Engineer: The target is a FeoA-like domain from Helicobacter, from a family linked to ferrous iron transport.

Target sequence: MLFKSTNKDSEQRIKMTLYDCNLGEECKIVRCDTQDNALKDRFISFGIVKDKVCRVVSHSINHLAVAVIIEGTQVALRDSEAKLIIVEPIK

Starting minibinder, 67 residues: NNAGDFPIEEMEVKIRVNPEKDTIEIEVIARSAKTGEIRRLPEIMDGDATIEDIANVIEMAVSQIQQ

Folding the sequences together gives this model.
Amino acid sequence: MLFKSTNKDSEQRIKMTLYDCNLGEECKIVRCDTQDNALKDRFISFGIVKDKVCRVVSHSINHLAVAVIIEGTQVALRDSEAKLIIVEPIK
Amino acid sequence: NNAGDFPIEEMEVKIRVNPEKDTIEIEVIARSAKTGEIRRLPEIMDGDATIEDIANVIEMAVSQIQQ
Repeated sequence: MLFKSTNKDSEQRIKMTLYDCNLGEECKIVRCDTQDNALKDRFISFGIVKDKVCRVVSHSINHLAVAVIIEGTQVALRDSEAKLIIVEPIK
Repeated sequence: NNAGDFPIEEMEVKIRVNPEKDTIEIEVIARSAKTGEIRRLPEIMDGDATIEDIANVIEMAVSQIQQ
């Protein structure tokens, strides 16, 4: 039985955020982990909603901003905002 | 070999406020010194963005144009 899954990859999949996406890879939005309703509404207005496919395409040099493509629109988010958006890789 | 390089000879940054959507719309437009190719990269961001936020977005857009 080779599945002694104490490997770090399994633990890291508990919570992967949009900020953590590999550049150029597509991710699917799972949820937004915030209780701030104004922020949730802003995410919705950018098209950041469950099951949408997105792709991180850049980080600023200081890592305080991230650019993401959602439905053909490029949206810039602060790093703190991207860390609130839970995603999973697309197979 | 210059494949994958985009040396910028001229660049313009257009910044527009969209009060209806509470967004700032940024478009970076750059021309390659090597080929004359023009690339445009439009982005939207939060309307409450600071000058630092805008600078970070422009920097990311330039980096993307040059890839």

Where is the site?

Analyst: It spans a target helix carrying R42 and F46, a strand from T73 to R78, and a strand and loop from V57 to L64. No binder here has been made or tested, so all structures and outcomes are computed. Each trial edits the parent, the best binder so far.

Engineer: Do I44->T, D46->N and E59->Q improve binding?

Analyst: No, predicted binding is worse. In the binder's third strand, T44 keeps the backbone pairing but loses isoleucine's contact with target T73 and V75. N46 trades salt bridges to target R42 and R78 for hydrogen bonds, and helix residue Q59 leaves target S60. Lost nonpolar contact or lost charge could be responsible.

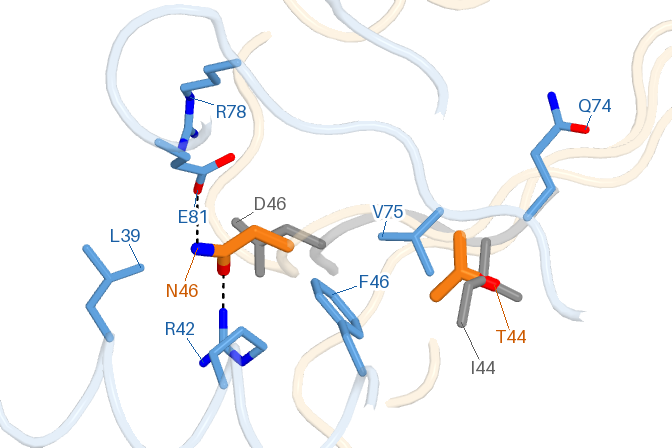
I44->T and D46->N near target R42, F46, V75 and R78, with old side chains gray, new ones orange and target residues blue. Dashes in these pictures mark polar contacts in a single prediction; the text counts only contacts that most of the models share.

Engineer: Before I order T23->R, does it hurt binding?

Analyst: No, it is predicted to help greatly, and it becomes the parent. From the binder's second strand, arginine still lies against target F46 and adds a hydrogen bond to the backbone of target S45. Its longer reach probably explains the gain.

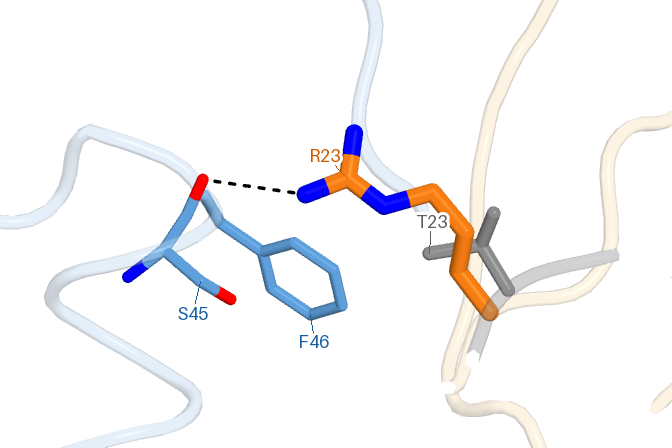
T23->R beside target S45 and F46.

Engineer: Report the expected outcome of E43->L, M45->I and E59->L.

Analyst: Likely far weaker than the parent. L43 keeps contact with target Q74 and I45 settles against target A76, but L59 lets go of target S60 and I61, including a backbone hydrogen bond. Binder N56 also loses its bond to target N62. Weaker anchoring on that loop is a plausible cause.

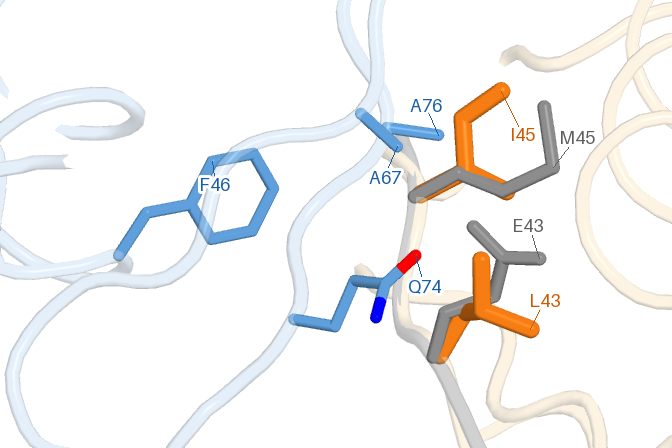
E43->L and M45->I near target F46, Q74 and A76.

Engineer: Would E43->L, D46->M and M60->A damage the interface?

Analyst: No, they are predicted to benefit binding, and all carry forward. L43 only grazes target Q74. M46 gives up salt bridges to target R42 and R78, escapes repulsion from target E81 and touches target A76. In the helix, A60 sheds much of methionine's contact but makes a backbone hydrogen bond to target S58. The strand pairing also shifts from binder I44 to M45, so no single edit can be credited.

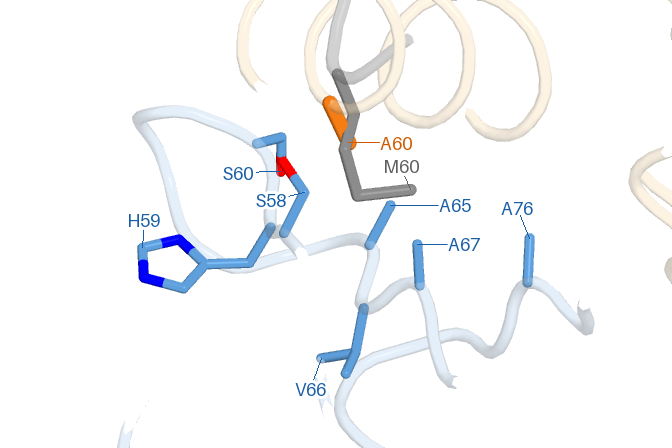
M60->A near target S58, H59, S60 and A65.

Engineer: Do M45->Y, N56->M and V57->D improve binding?

Analyst: No, predicted binding is far worse, and the complex can't be modelled reliably. In the parent, M45 pairs with the target strand, N56 bonds to target N62 and V57 rests on target A76. Burying a charge against that alanine could be costly, but any of the edits may contribute.

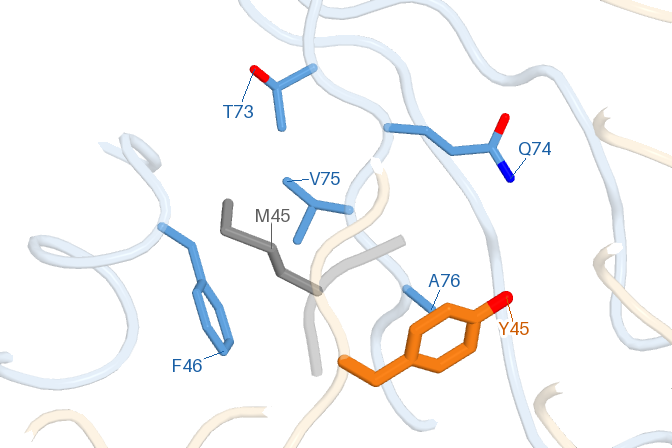
M45->Y near target F46, T73, Q74 and A76.

Engineer: Does E10->S hurt binding?

Analyst: No, it's predicted to be essentially neutral, and the parent stays. Neither side chain at this position in the binder's first strand makes lasting target contact.

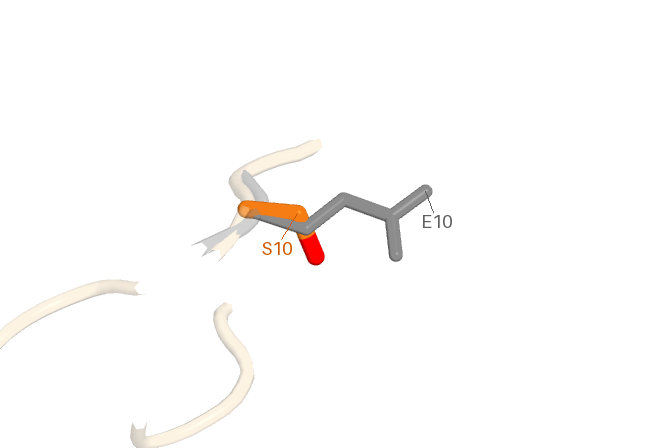
E10->S, with no target residue close enough to draw.

Engineer: What is the expected outcome of Q67->M?

Analyst: Likely comparable to the parent, so it isn't kept. The binder's last residue exchanges a hydrogen bond to the backbone of target V57 for contact with target S58, apparently an even trade.

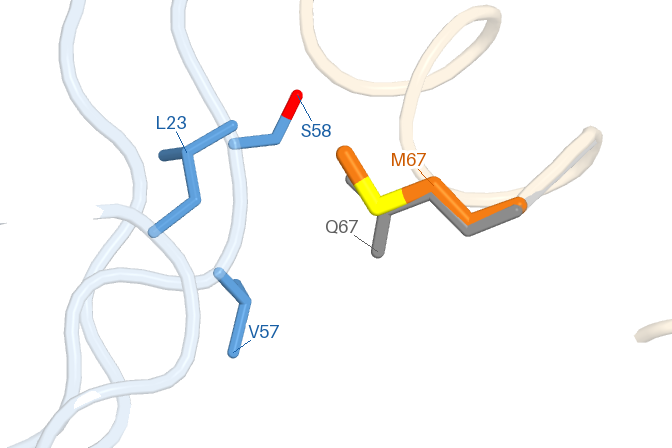
Q67->M near target L23, V57 and S58.

Engineer: Can you tell me whether A60->T damages the interface?

Analyst: Yes, predicted binding suffers greatly. Threonine keeps the backbone bond to target S58 and the contact with H59, and now also presses on target S58 and S60. Those contacts don't explain the loss, though partly burying a hydroxyl may be unfavorable.

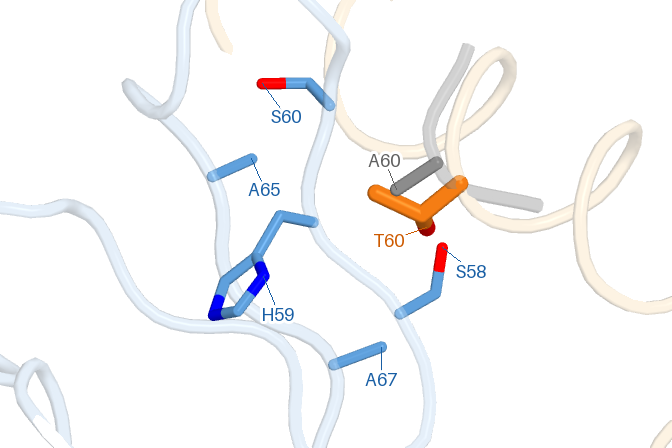
A60->T near target S58, H59 and S60.

Engineer: Do D5->K, I44->V and S63->Q improve binding?

Analyst: Yes, predicted binding improves, making this the parent. Loop position 5 stays clear of the target. Where I44 touched target Q74 and A76, V44 pairs with their backbone and nestles against target F46 and V75. Helix position 63 goes from brushing target S58 to resting on I61. Either change could help. In this model, binder M46 lies among target L39, R42, F43, F46 and E81.

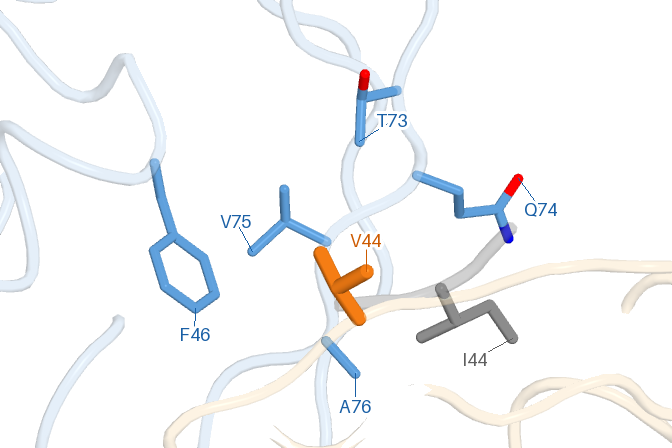
I44->V near target F46, Q74, V75 and A76.

Engineer: Before I order R23->W, V44->A and Q64->T, do they hurt binding?

Analyst: Yes, the predicted loss is large. W23 touches target S45 and F46 but lacks arginine's hydrogen bond. A44 keeps the strand pairing without reaching target F46 or V75. In the helix, T64 bonds to target S58 but loses V57 and Q74. These losses may add up.

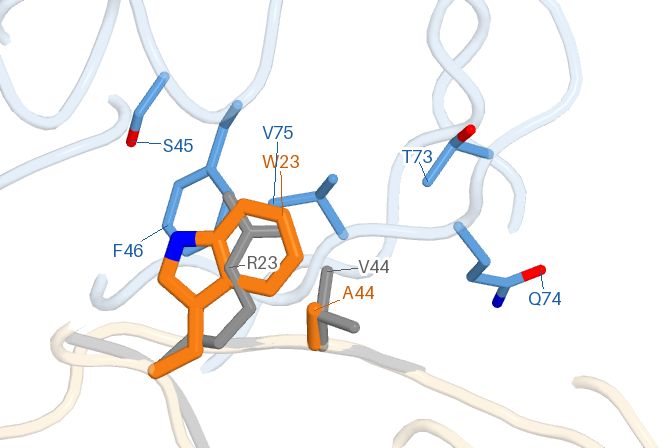
V44->A and R23->W near target S45, F46 and V75.

Engineer: Report the expected outcome of D22->W, E59->M and Q64->S.

Analyst: Likely severely impaired. Second-strand W22 gains contact with target R42, but binder D48 loses its salt bridge there. M59 drops the backbone bond to target I61, and the short S64 no longer bonds to target Q74. The new bulk seems a poor substitute for those polar links.

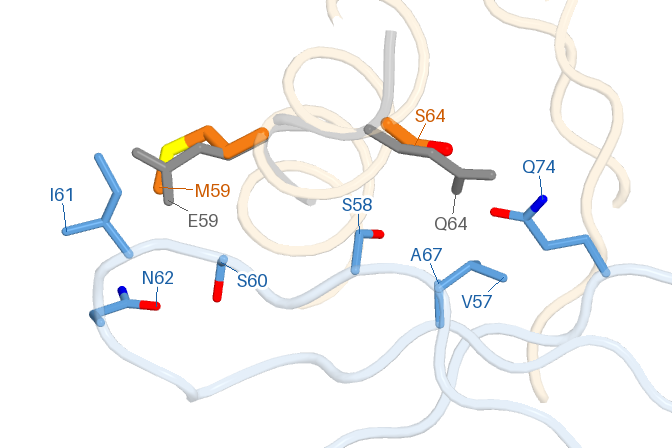
Q64->S and E59->M near target V57, S58, I61 and Q74.

Engineer: Would A60->V damage the interface?

Analyst: No, predicted binding holds, though the parent stays. Valine keeps contact with target H59 and S60 while losing the backbone bond to S58. It is about threonine's size, so polarity may explain the earlier loss better than bulk, although the parents differ.

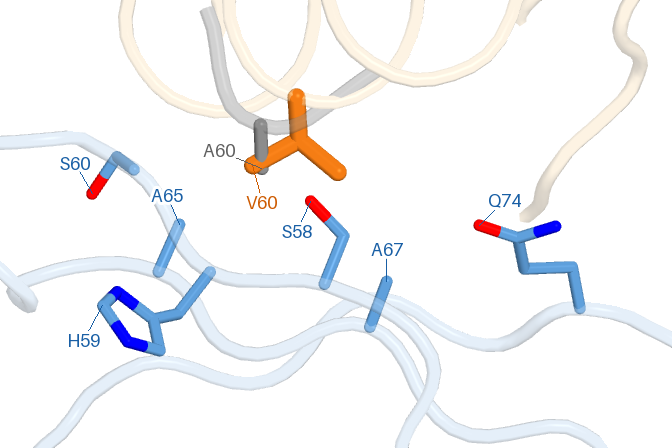
A60->V near target S58, H59 and S60.

Engineer: Does N56->F improve binding?

Analyst: No, predicted binding is worse. The ring leans on target N62 and L64 but cannot make asparagine's hydrogen bond to N62, and binder Q63 slips off target I61. This edge of the site appears to prefer a polar partner.

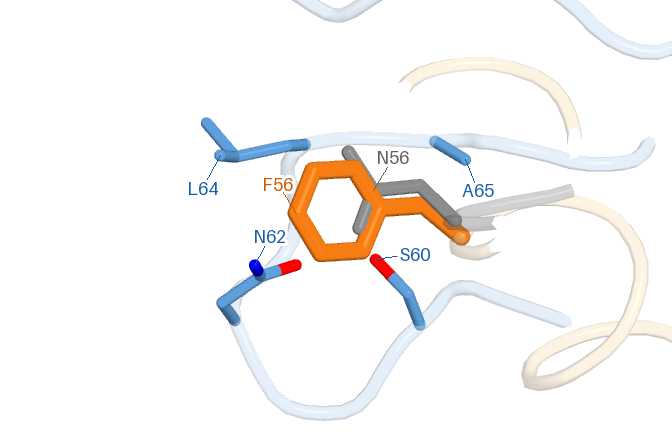
N56->F near target N62 and L64.

Engineer: Do M46->R, N56->M and E59->L hurt binding?

Analyst: Yes, predicted binding falls sharply, and no dependable bound arrangement emerges. Arginine would bring positive charge beside target R42, where methionine enjoys a largely nonpolar patch. The other edits remove the side chains that bond to target N62 and I61. All are plausible causes.

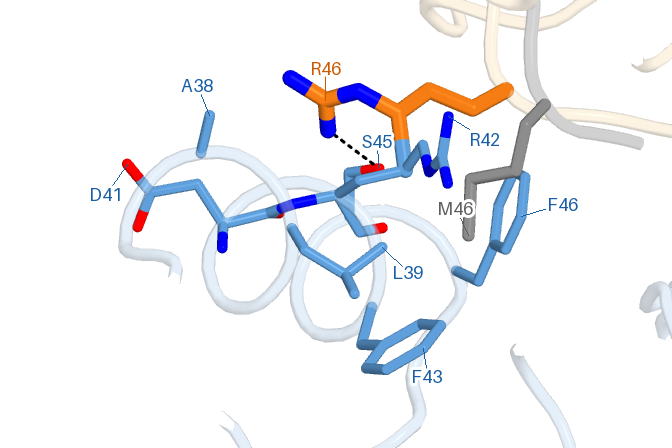
M46->R near target L39, R42, F43 and F46.

Engineer: What is the expected outcome of L41->E, D53->N and N56->S?

Analyst: Likely far below the parent. Third-strand E41 replaces nonpolar contact with a hydrogen bond to target Q74, while binder Q64 loses its own bond there. In the helix, uncharged N53 forfeits the salt bridge to target R78, and S56 only skims N62. The helix probably loses much of its grip.

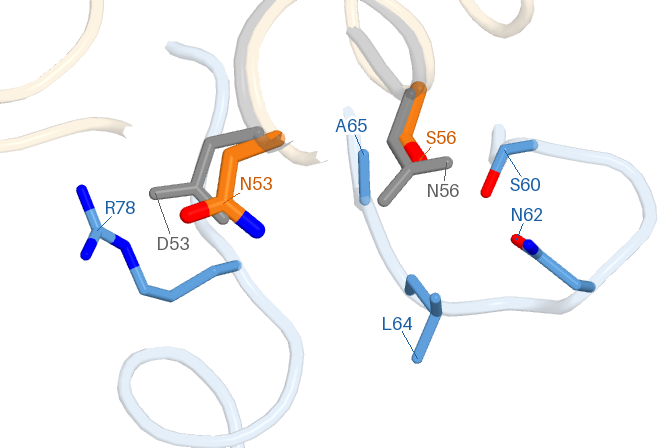
N56->S and D53->N near target N62, L64 and R78.

Engineer: Would V44->Q, M45->L and D53->W damage the interface?

Analyst: Yes, predicted binding suffers badly. Q44 keeps the strand pairing but leaves target F46 and V75 for T73, and L45 loosens from target A76. W53 spreads over target A65 and A76 through R78, yet the salt bridges from binder positions 53 and 48 vanish. The added surface apparently can't repay those losses.

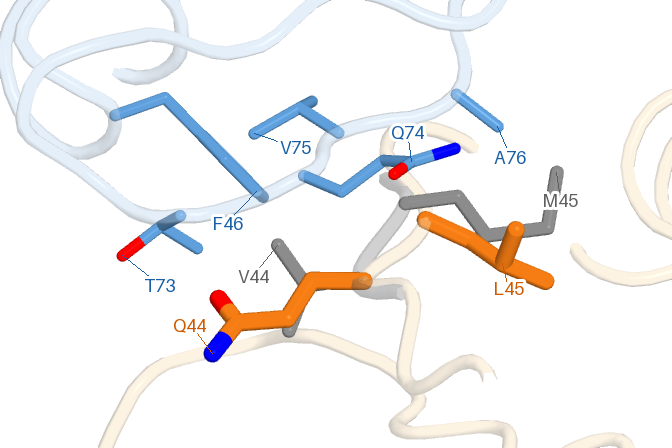
V44->Q and M45->L near target F46, T73, V75 and A76.

Engineer: Which design is best overall?

Analyst: The current parent, predicted to bind far better than the start, with a confidently modelled interface. It carries D5->K, T23->R, E43->L, I44->V, D46->M, M60->A and S63->Q.

Final sequence: NNAGKFPIEEMEVKIRVNPEKDRIEIEVIARSAKTGEIRRLPLVMMGDATIEDIANVIEAAVQQIQQ

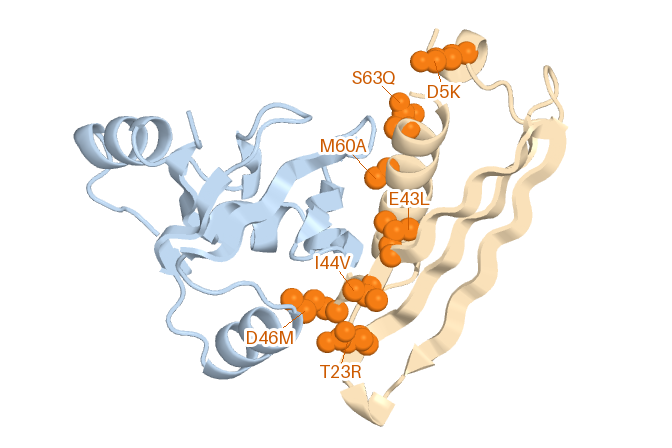
The final complex, with the target pale blue, the binder pale orange and side chains that differ from the start as orange spheres.

Engineer: So what does this target want from a binder?

Analyst: The predictions favor a strand paired with target Q74 and A76, with nonpolar side chains such as V44 against target F46 and V75, and M46 by target L39 and F43. Arginine at binder position 23, reaching the backbone of target S45, is the clearest single gain.

Around that core, they favor acidic binder residues D48 and D53 facing target R78, and hydrogen bonds from binder N56, E59 and Q64 to target N62, I61 and Q74. Binder position 60 suits alanine or valine, while positions 10 and 67 look tolerant.

They disfavor threonine at binder position 60 and phenylalanine at 56. On weaker evidence from combined edits, avoid polar or tiny side chains at 44, positive charge at 46, and trading the helix's hydrogen bonds or salt bridge for nonpolar bulk.